The target is a DUF5050 domain-containing protein from Clostridium, possibly just one domain of it. Its binding site consists mostly of β-strands and mixes hydrophobic side chains with charged ones.

Target sequence: MKVDGTQKQKLSNFSVNSFVPYSGQILAFNSSDNNNLYSIDLKDLSTKRLEVMNGEDMKIFNGTIYFINVTNNRHLSKMTVDLATPKVSFNDFSDYEVNE

Starting design, a 65-residue minibinder: SRSYLIFESENGEIIEFDLGNNRAVLDEENDRYYIVDENGKVVLDFEIKSKFSYEDIKKAEEKEQ

The two are predicted to dock like this:
Amino acid sequence: MKVDGTQKQKLSNFSVNSFVPYSGQILAFNSSDNNNLYSIDLKDLSTKRLEVMNGEDMKIFNGTIYFINVTNNRHLSKMTVDLATPKVSFNDFSDYEVNE
Amino acid sequence: SRSYLIFESENGEIIEFDLGNNRAVLDEENDRYYIVDENGKVVLDFEIKSKFSYEDIKKAEEKEQ
């Protein structure tokens, strides 16, 4: 990334319940916006809402992102994110609920 | 000059992610991220809050197949 004087910037009104580094960006469930999925571009620090969902406890494993799909009975779910399109696709593990 | 990403967790913790000479290292066994400087020194670490483990992921994937 090219460095300039804007790299040190706090993201106002951006609280996260969970996040992962992903493909040169940060993916996060933004608890200031109903735990919707956001990306933070590490090059210019811009933020973008990628998908309307209600997710918790994001983890990455072998390039796949796993999370709790609160909307669907807190099933363990996995998703793939194509940042270029952008596109988010996710599937629940039907026999796997994660309780508080 | 260095590049930083700064955000606030829901616990009020300020998380800085230095993009310049630092890198993120995932410790899967302890569910933590470490931000490491160019000399290998940990400059920030934080817990990954999660109600499921990497073992749970492996079990779920195995059962689906």
């Amino acid at each position: 990334m090219k460095v300039d004087g804007t790299q040190k910037q706090k993201l106002s009104n951006f609280s996260v319940n969970s996040f992962v580094p992903y493909s040169g960006q940060i993916l996060a469930f933004n608890s200031s916006d109903n735990n919707n999925l956001y990306s933070i571009d590490l090059k210019d620090l811009s933020t973008k809402r990628l998908e309307v969902m209600n997710g918790e406890d994001m983890k990455i494993f072998n390039g796949t992102i796993y999370f709790i799909n609160v909307t669907n009975n807190r099933h363990l779910s996995k998703m793939t994110v194509d940042l270029a399109t952008p596109k988010v696709s996710f599937n629940d593990f039907s026999d796997y609920e994660v309780n508080e | 000059s260095r590049s930083y990403l700064i955000f606030e967790s829901e616990n009020g913790e300020i998380i800085e992610f230095d993009l310049g000479n630092n890198r993120a290292v995932l410790d899967e066994e302890n569910d933590r991220y470490y931000i490491v400087d160019e000399n290998g020194k940990v400059v920030l670490d934080f817990e990954i809050k999660s109600k499921f483990s990497y073992e749970d992921i492996k079990k779920a994937e195995e059962k689906e197949q």

All structures and outcomes here are computed predictions, not measurements. Every change is made in the binder and judged against the working design, the best one so far.

## Trial 1

Problem: Are serine 1 to glutamate and alanine 24 to valine expected to enhance or reduce affinity?

Solution: Expected to enhance it, so both are kept. Ala24 only grazes target Pro21, whereas the larger valine nestles against target Phe19, Pro21 and Ile26. Glu1 finds target Leu11 and the pose shifts, so the credit cannot be divided.

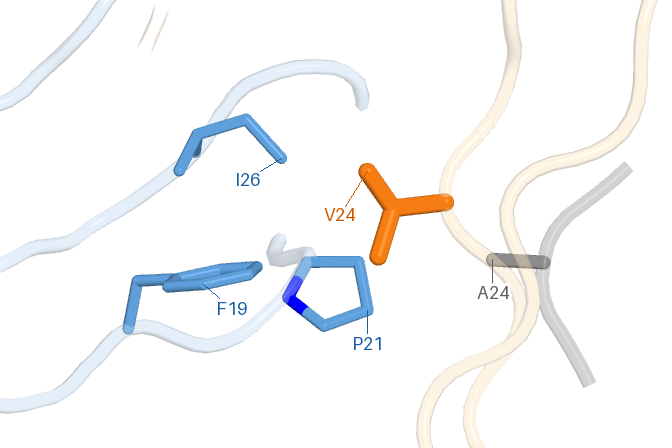
Alanine 24 to valine beside target Phe19, Pro21 and Ile26, with the old side chain gray, the new one orange and target residues blue. Here and below, any dashes link polar atoms that lie close in one sampled model; the text counts only contacts that most of the models share.

## Trial 2

Problem: For binding, is tyrosine 54 to arginine with glutamate 64 to isoleucine an upgrade or a downgrade?

Solution: Neither; a predicted sideways move, and the working design stays. On the binder's helix, Arg54 loses target Lys59 but keeps Phe61, while Ile64 meets target Phe93 as the glutamate does.

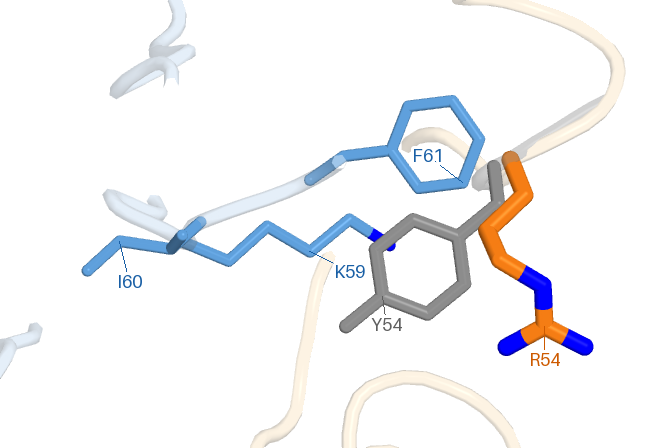
Tyrosine 54 to arginine near target Lys59, Ile60 and Phe61.

## Trial 3

Problem: Would tyrosine 4 to phenylalanine with isoleucine 48 to methionine bind more weakly or more strongly?

Solution: Much more strongly, the prediction says, and both carry forward. Loop residue Ile48 has no lasting contact, but flexible methionine reaches target Ser18 and Phe19. In the first strand, residue 4 switches its backbone hydrogen bond from target Ser12 to Phe14. Either could drive the gain.

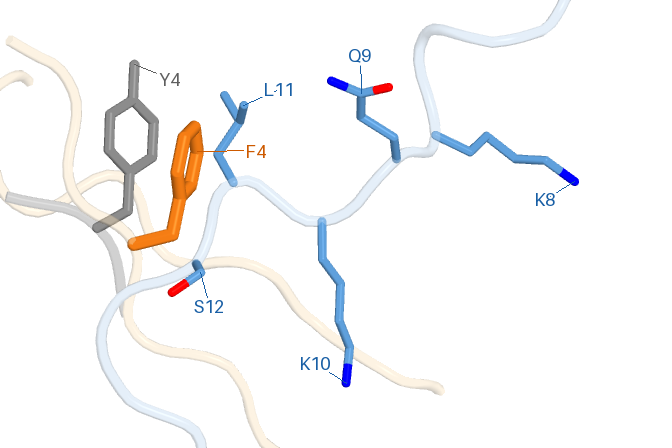
Tyrosine 4 to phenylalanine beside target Lys8 through Ser12.

## Trial 4

Problem: Quick check on leucine 19 to isoleucine, tyrosine 33 to leucine and alanine 60 to serine: gain, loss or wash?

Solution: A large predicted loss, so none is kept. Leu33 gives up the tyrosine's packing and hydrogen bond with target Phe19. Ile19 trades target Ile40 and Leu45 for Leu42, polar Ser60 loses target Tyr96, and the pose moves.

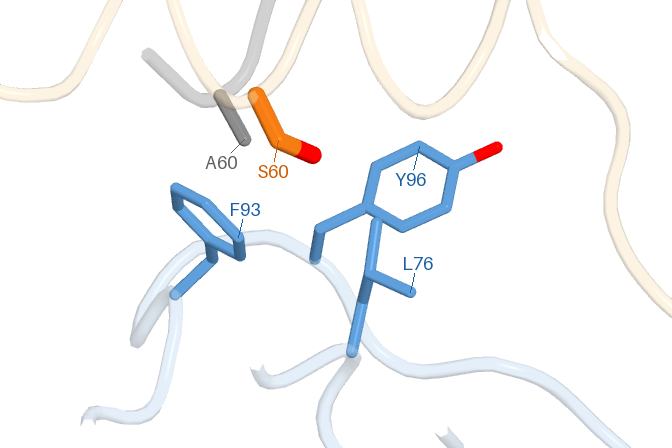
Alanine 60 to serine near target Leu76, Phe93 and Tyr96.

## Trial 5

Problem: True or false: aspartate 56 to asparagine with isoleucine 57 to tyrosine strengthens binding.

Solution: False; predicted binding is far weaker, with no reliable placement of the binder. In the working design, Asp56 hydrogen-bonds to target Tyr96 and Ile57 sits against target Phe61 and Tyr66, where a ring may be too bulky.

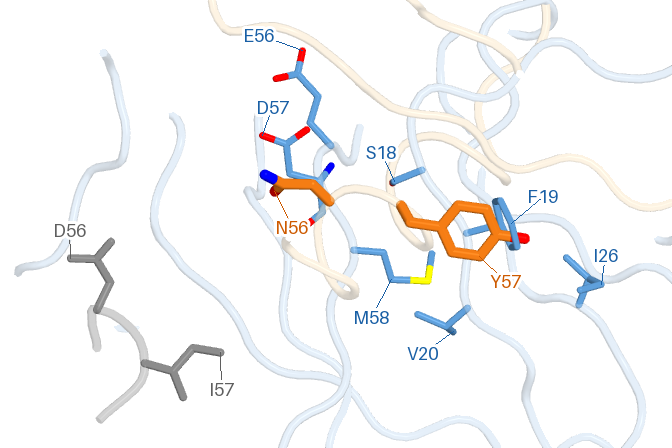
Isoleucine 57 to tyrosine and aspartate 56 to asparagine, laid onto the earlier pose, with target Ser18 to Val20, Ile26 and Glu56 to Met58.

## Trial 6

Problem: Are serine 3 to isoleucine and lysine 51 to proline expected to raise or lower affinity?

Solution: Expected to lower it sharply. Ile3 leans on target Leu45, but loop residue 51 loses its backbone hydrogen bond to target Asp57; proline has no amide hydrogen to donate. The pose shifts, and binder Phe4 loses its bond to target Phe14.

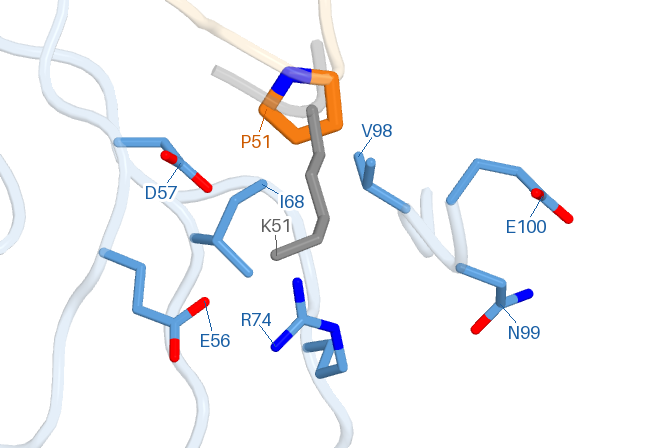
Lysine 51 to proline near target Asp57, Ile68 and Val98.

## Trial 7

Problem: Do aspartate 31 to glutamate, serine 53 to threonine and glutamate 61 to glycine make an upgrade or a downgrade?

Solution: A steep predicted downgrade. Residue 31 keeps its salt bridge to target Lys59, and residue 53 remains marginal. The likeliest cause is Gly61, which forfeits a hydrogen bond to target Tyr66 and a salt bridge to Lys78, and may loosen the helix.

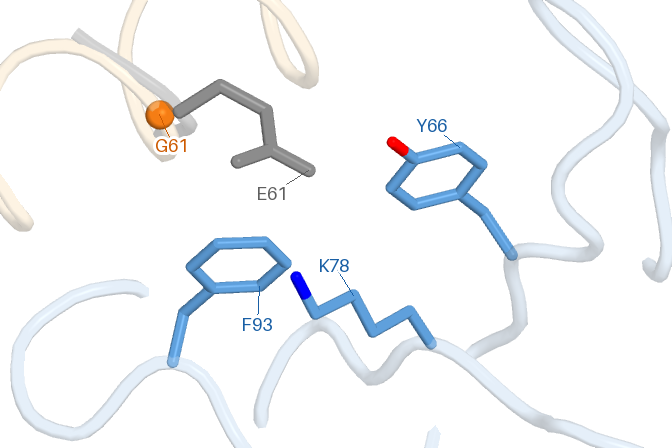
Glutamate 61 to glycine facing target Tyr66, Lys78 and Phe93.

## Trial 8

Problem: Would phenylalanine 17 to leucine, aspartate 56 to isoleucine and lysine 63 to arginine weaken or strengthen binding?

Solution: Weaken it greatly, by prediction, leaving no dependable pose. Binder Phe17 and Lys63 only brush the target, so suspicion falls on Ile56, whose side chain cannot hydrogen-bond to target Tyr96.

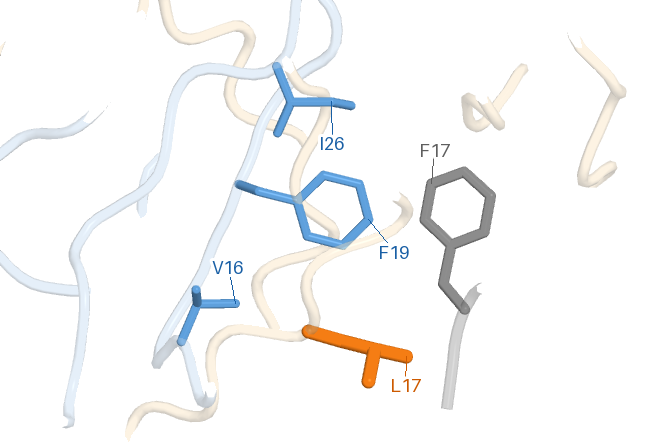
Phenylalanine 17 to leucine, laid onto the earlier pose, near target Val16, Phe19 and Ile26.

## Trial 9

Problem: Serine 3 to aspartate, phenylalanine 52 to glycine and aspartate 56 to asparagine: gain, loss or wash?

Solution: A heavy predicted loss, and the binder's position is uncertain. Phe52 fills a target pocket lined by Tyr66, Phe67, Ile68, Leu76 and Val98, which glycine would leave empty. Asp3 adds charge near target Leu45 and Asp56 is replaced too, so the cause may be shared.

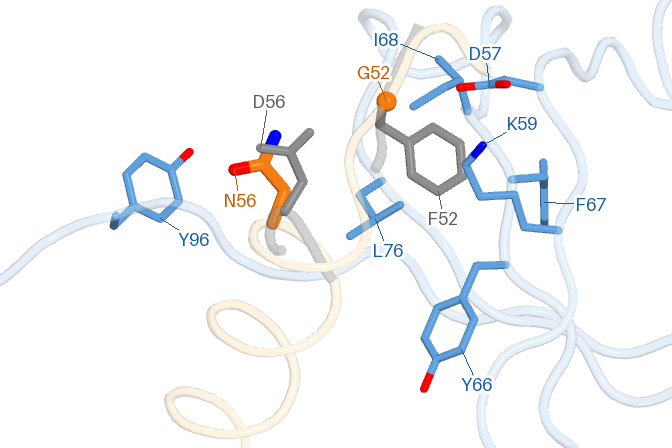
Phenylalanine 52 to glycine and aspartate 56 to asparagine, with target Tyr66, Phe67, Ile68, Leu76 and Tyr96.

## Trial 10

Problem: True or false: serine 3 to isoleucine, isoleucine 15 to lysine and phenylalanine 52 to tyrosine together strengthen binding.

Solution: True; predicted binding improves, and all three enter the working design. Tyr52 keeps the pocket contacts and adds hydrogen bonds to the backbone of target Asp57, Tyr66 and Phe67, a plausible reward for its hydroxyl. Ile3 settles among target Phe14, Ile40 and Leu45, while binder Arg2 pairs its backbone with target Lys10 and Ser12. Residue 15 stays out of contact.

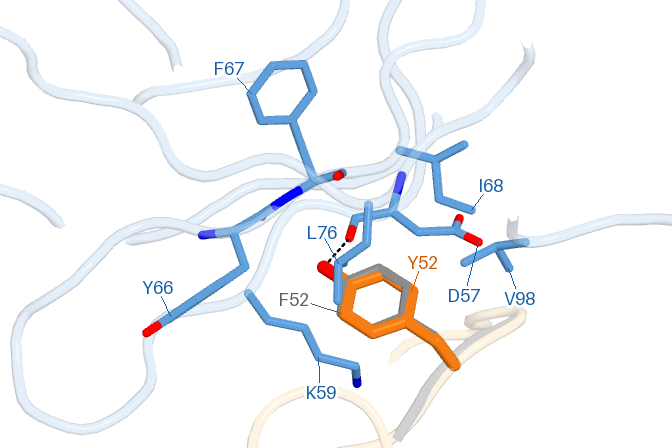
Phenylalanine 52 to tyrosine among target Asp57, Tyr66, Phe67, Ile68, Leu76 and Val98.

## Trial 11

Problem: Are phenylalanine 4 to asparagine, tyrosine 54 to phenylalanine and lysine 59 to arginine expected to enhance or reduce affinity?

Solution: Expected to do neither, so they are dropped. Asn4 preserves the backbone pairing and adds a hydrogen bond to target Asn13, suggesting no ring is needed there. Phe54 loses the bond to target Ile60 but still covers Lys59 and Phe61. Binder residue 59 remains peripheral.

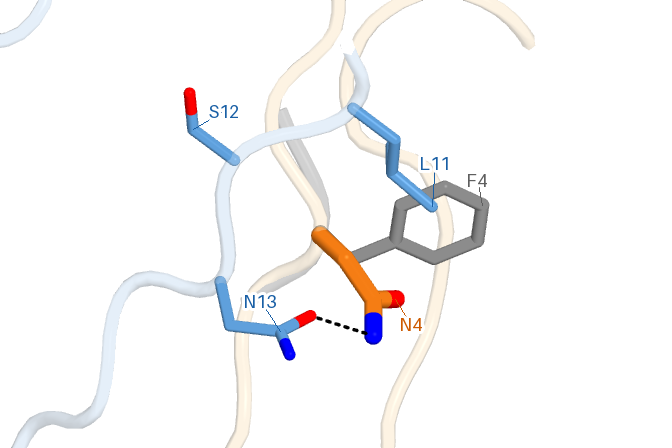
Phenylalanine 4 to asparagine beside target Leu11, Ser12 and Asn13.

## Trial 12

Problem: Is tyrosine 33 to leucine with lysine 51 to tyrosine an upgrade or a downgrade?

Solution: A major predicted downgrade. Leu33 touches target Phe19 but cannot hydrogen-bond to its backbone, and uncharged Tyr51 loses the salt bridge to target Glu56. Either missing polar link could matter.

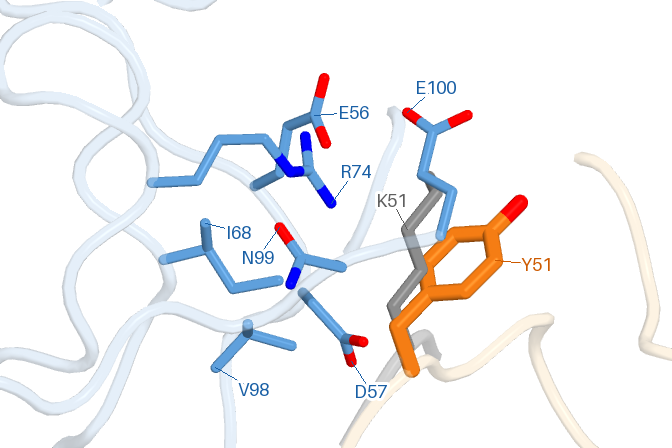
Lysine 51 to tyrosine near target Glu56, Asp57 and Glu100.

## Trial 13

Problem: Would lysine 49 to tyrosine with lysine 58 to leucine bind more weakly or more strongly?

Solution: Probably neither; predicted binding is roughly equal, and the working design stands. Residue 49 hardly reaches the target either way, and Leu58 rests on target Phe61 just as the lysine does.

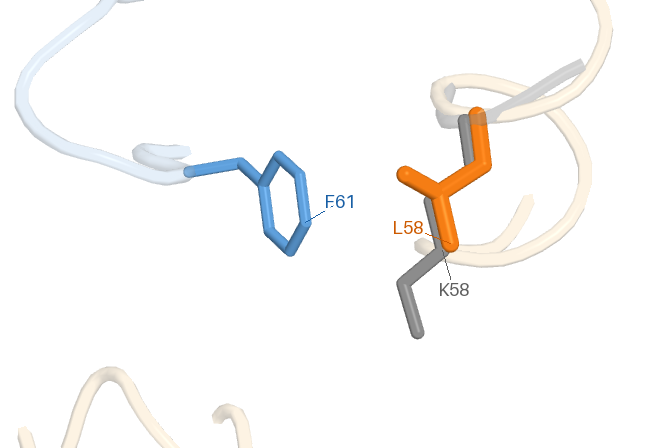
Lysine 58 to leucine against target Phe61.

## Trial 14

Problem: Aspartate 31 to glutamate with aspartate 56 to methionine: gain, loss or wash?

Solution: A large predicted loss. Met56 gains contact with target Leu76 but sacrifices the hydrogen bond to Tyr96, which may be worth more. Glu31 still pairs with target Lys59, though it also appears in trial 7 and cannot be cleared.

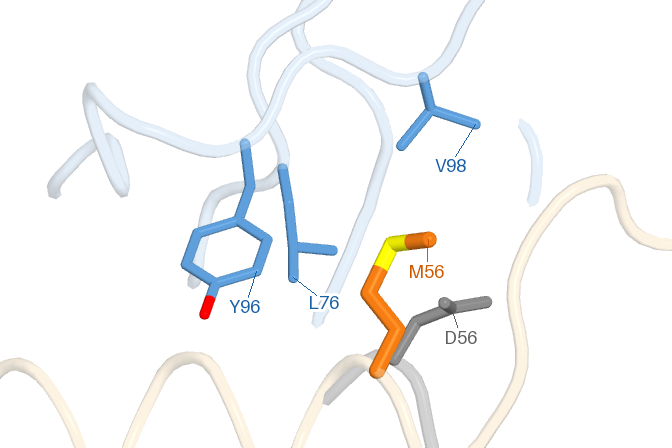
Aspartate 56 to methionine near target Leu76, Tyr96 and Val98.

## Trial 15

Problem: True or false: phenylalanine 46 to methionine, serine 50 to glutamine and tyrosine 54 to valine strengthen binding.

Solution: False; predicted binding falls steeply. Met46 leaves target Phe19, Gln50 only skims target Asp57 and Lys59, and short Val54 loses target Lys59 and Ile60. The interface thins in several places at once.

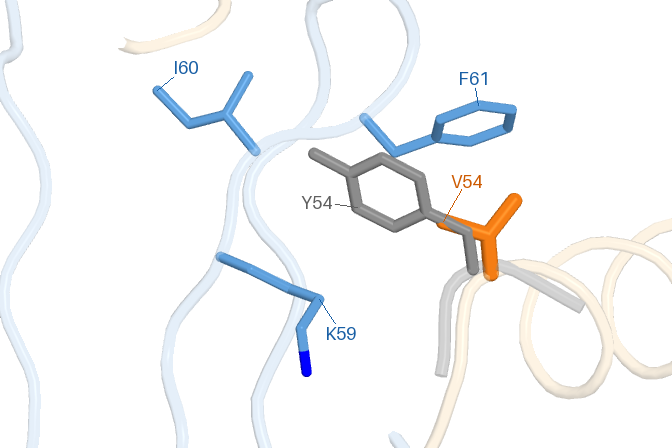
Tyrosine 54 to valine near target Lys59, Ile60 and Phe61.

## Trial 16

Problem: Are phenylalanine 7 to tyrosine, methionine 48 to aspartate and tyrosine 54 to leucine expected to raise or lower affinity?

Solution: Expected to lower it greatly, with no trustworthy pose. Binder Phe7 and Met48 both lie against target Phe19, where a hydroxyl or a charge is probably costly. Leu54 also removes the hydroxyl available to target Ile60.

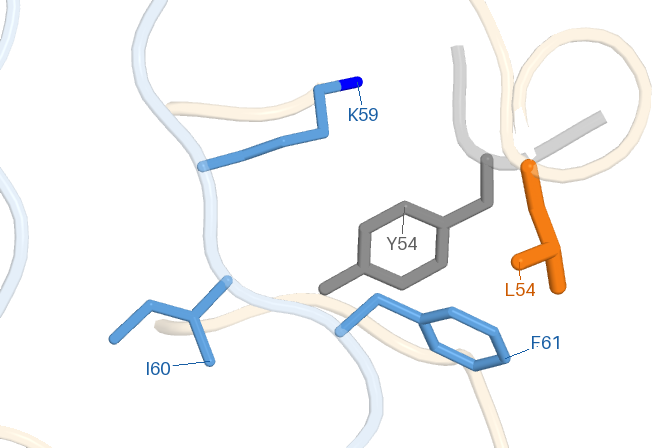
Tyrosine 54 to leucine near target Lys59, Ile60 and Phe61.

## Trial 17

Problem: Do leucine 5 to tryptophan, methionine 48 to histidine and glutamate 61 to isoleucine make an upgrade or a downgrade?

Solution: A severe predicted downgrade, without a credible docked position. Tryptophan may crowd target Phe14 and Phe19, histidine is more polar than the methionine beside Phe19, and isoleucine cannot form glutamate's bonds to target Tyr66 and Lys78.

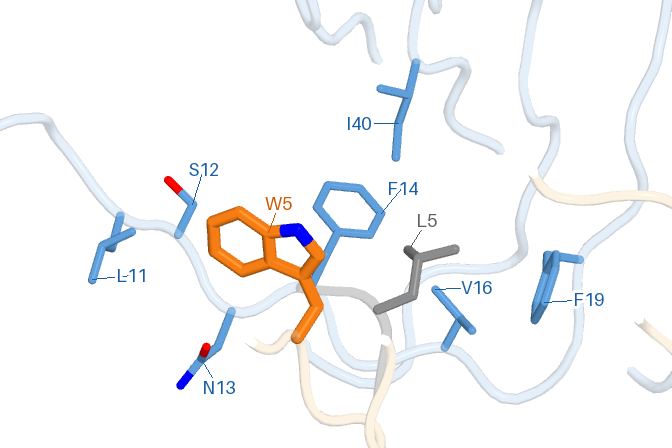
Leucine 5 to tryptophan, laid onto the earlier pose, near target Phe14, Val16, Phe19 and Ile40.

## Trial 18

Problem: Would isoleucine 6 to tyrosine, tyrosine 52 to serine and glutamate 64 to aspartate weaken or strengthen binding?

Solution: Weaken it considerably, according to the prediction. Tyr6 keeps its strand pairing and Asp64 still meets target Phe93. That points to Ser52, which vacates most of the pocket, keeping only target Val98 and a backbone bond to Asp57.

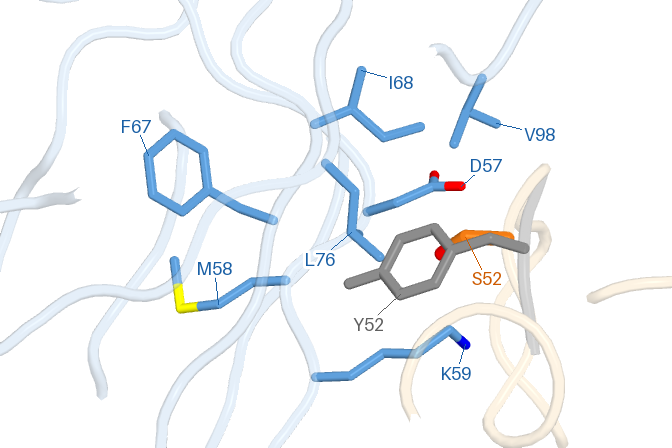
Tyrosine 52 to serine among target Asp57, Phe67, Ile68, Leu76 and Val98.

## Trial 19

Problem: Isoleucine 6 to leucine, glutamate 28 to glutamine and lysine 51 to arginine: gain, loss or wash?

Solution: A predicted loss. Arg51 adds a salt bridge to target Asp57, and Gln28 bonds to the backbone of target Asn62 and Gly63. However, residue 6 trades its backbone partners, target Phe14 and Val16, for Lys10, and binder Arg2 comes unpaired. The slipped strand probably outweighs the new bonds.

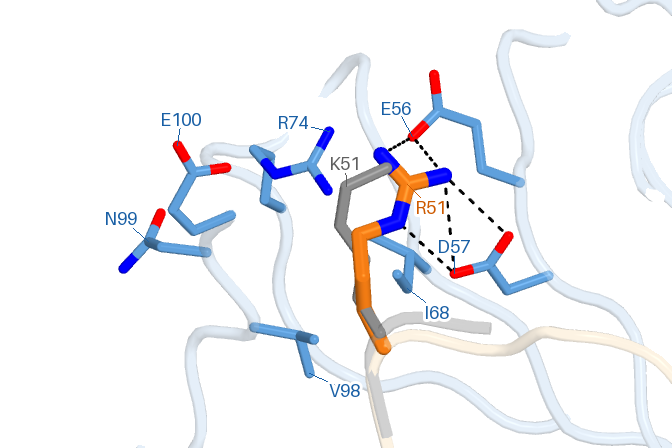
Lysine 51 to arginine near target Glu56, Asp57, Arg74 and Glu100.

## What the target wants

The best design overall comes from trial 10 and carries the changes of trials 1, 3 and 10. It is predicted to bind far better than the start, with a confidently modelled interface.

Final sequence: ERIFLIFESENGEIKEFDLGNNRVVLDEENDRYYIVDENGKVVLDFEMKSKYSYEDIKKAEEKEQ

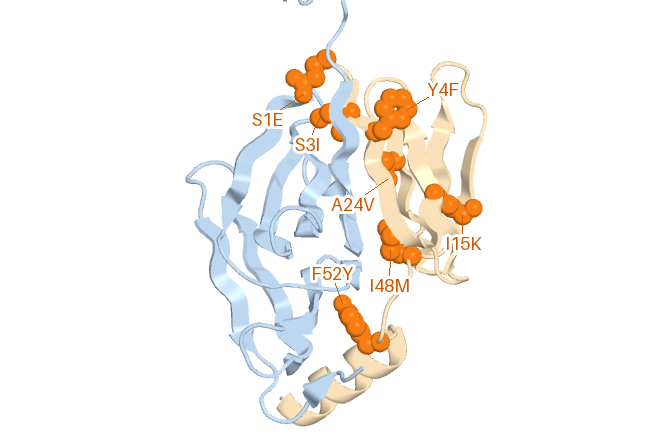
The final complex, with the target pale blue, the binder pale orange and side chains that differ from the start as orange spheres.

Because changes come in groups, individual preferences are inferences. The predictions favor a first binder strand whose residues 2, 4 and 6 pair with the target backbone from Lys10 to Val16. Beside it they favor a hydrophobic cover: binder Ile3 and Leu19 near target Ile40 and Leu45, and binder Leu5, Phe7, Val24, Tyr33, Phe46 and Met48 around target Phe19.

They also favor an aromatic ring at binder position 52, with tyrosine both filling the pocket and bonding to its backbone. Polar partners matter nearby: binder Asp31 for target Lys59, binder Lys51 for target Glu56, binder Asp56 for target Tyr96, and binder Glu61 for target Tyr66 and Lys78. Binder positions 49, 58 and 59 appear tolerant, and 54 accepts phenylalanine.

The predictions argue against shrinking residue 52, replacing Tyr33, Asp56 or Glu61, putting a polar side chain at 48, or disturbing the strand pairing.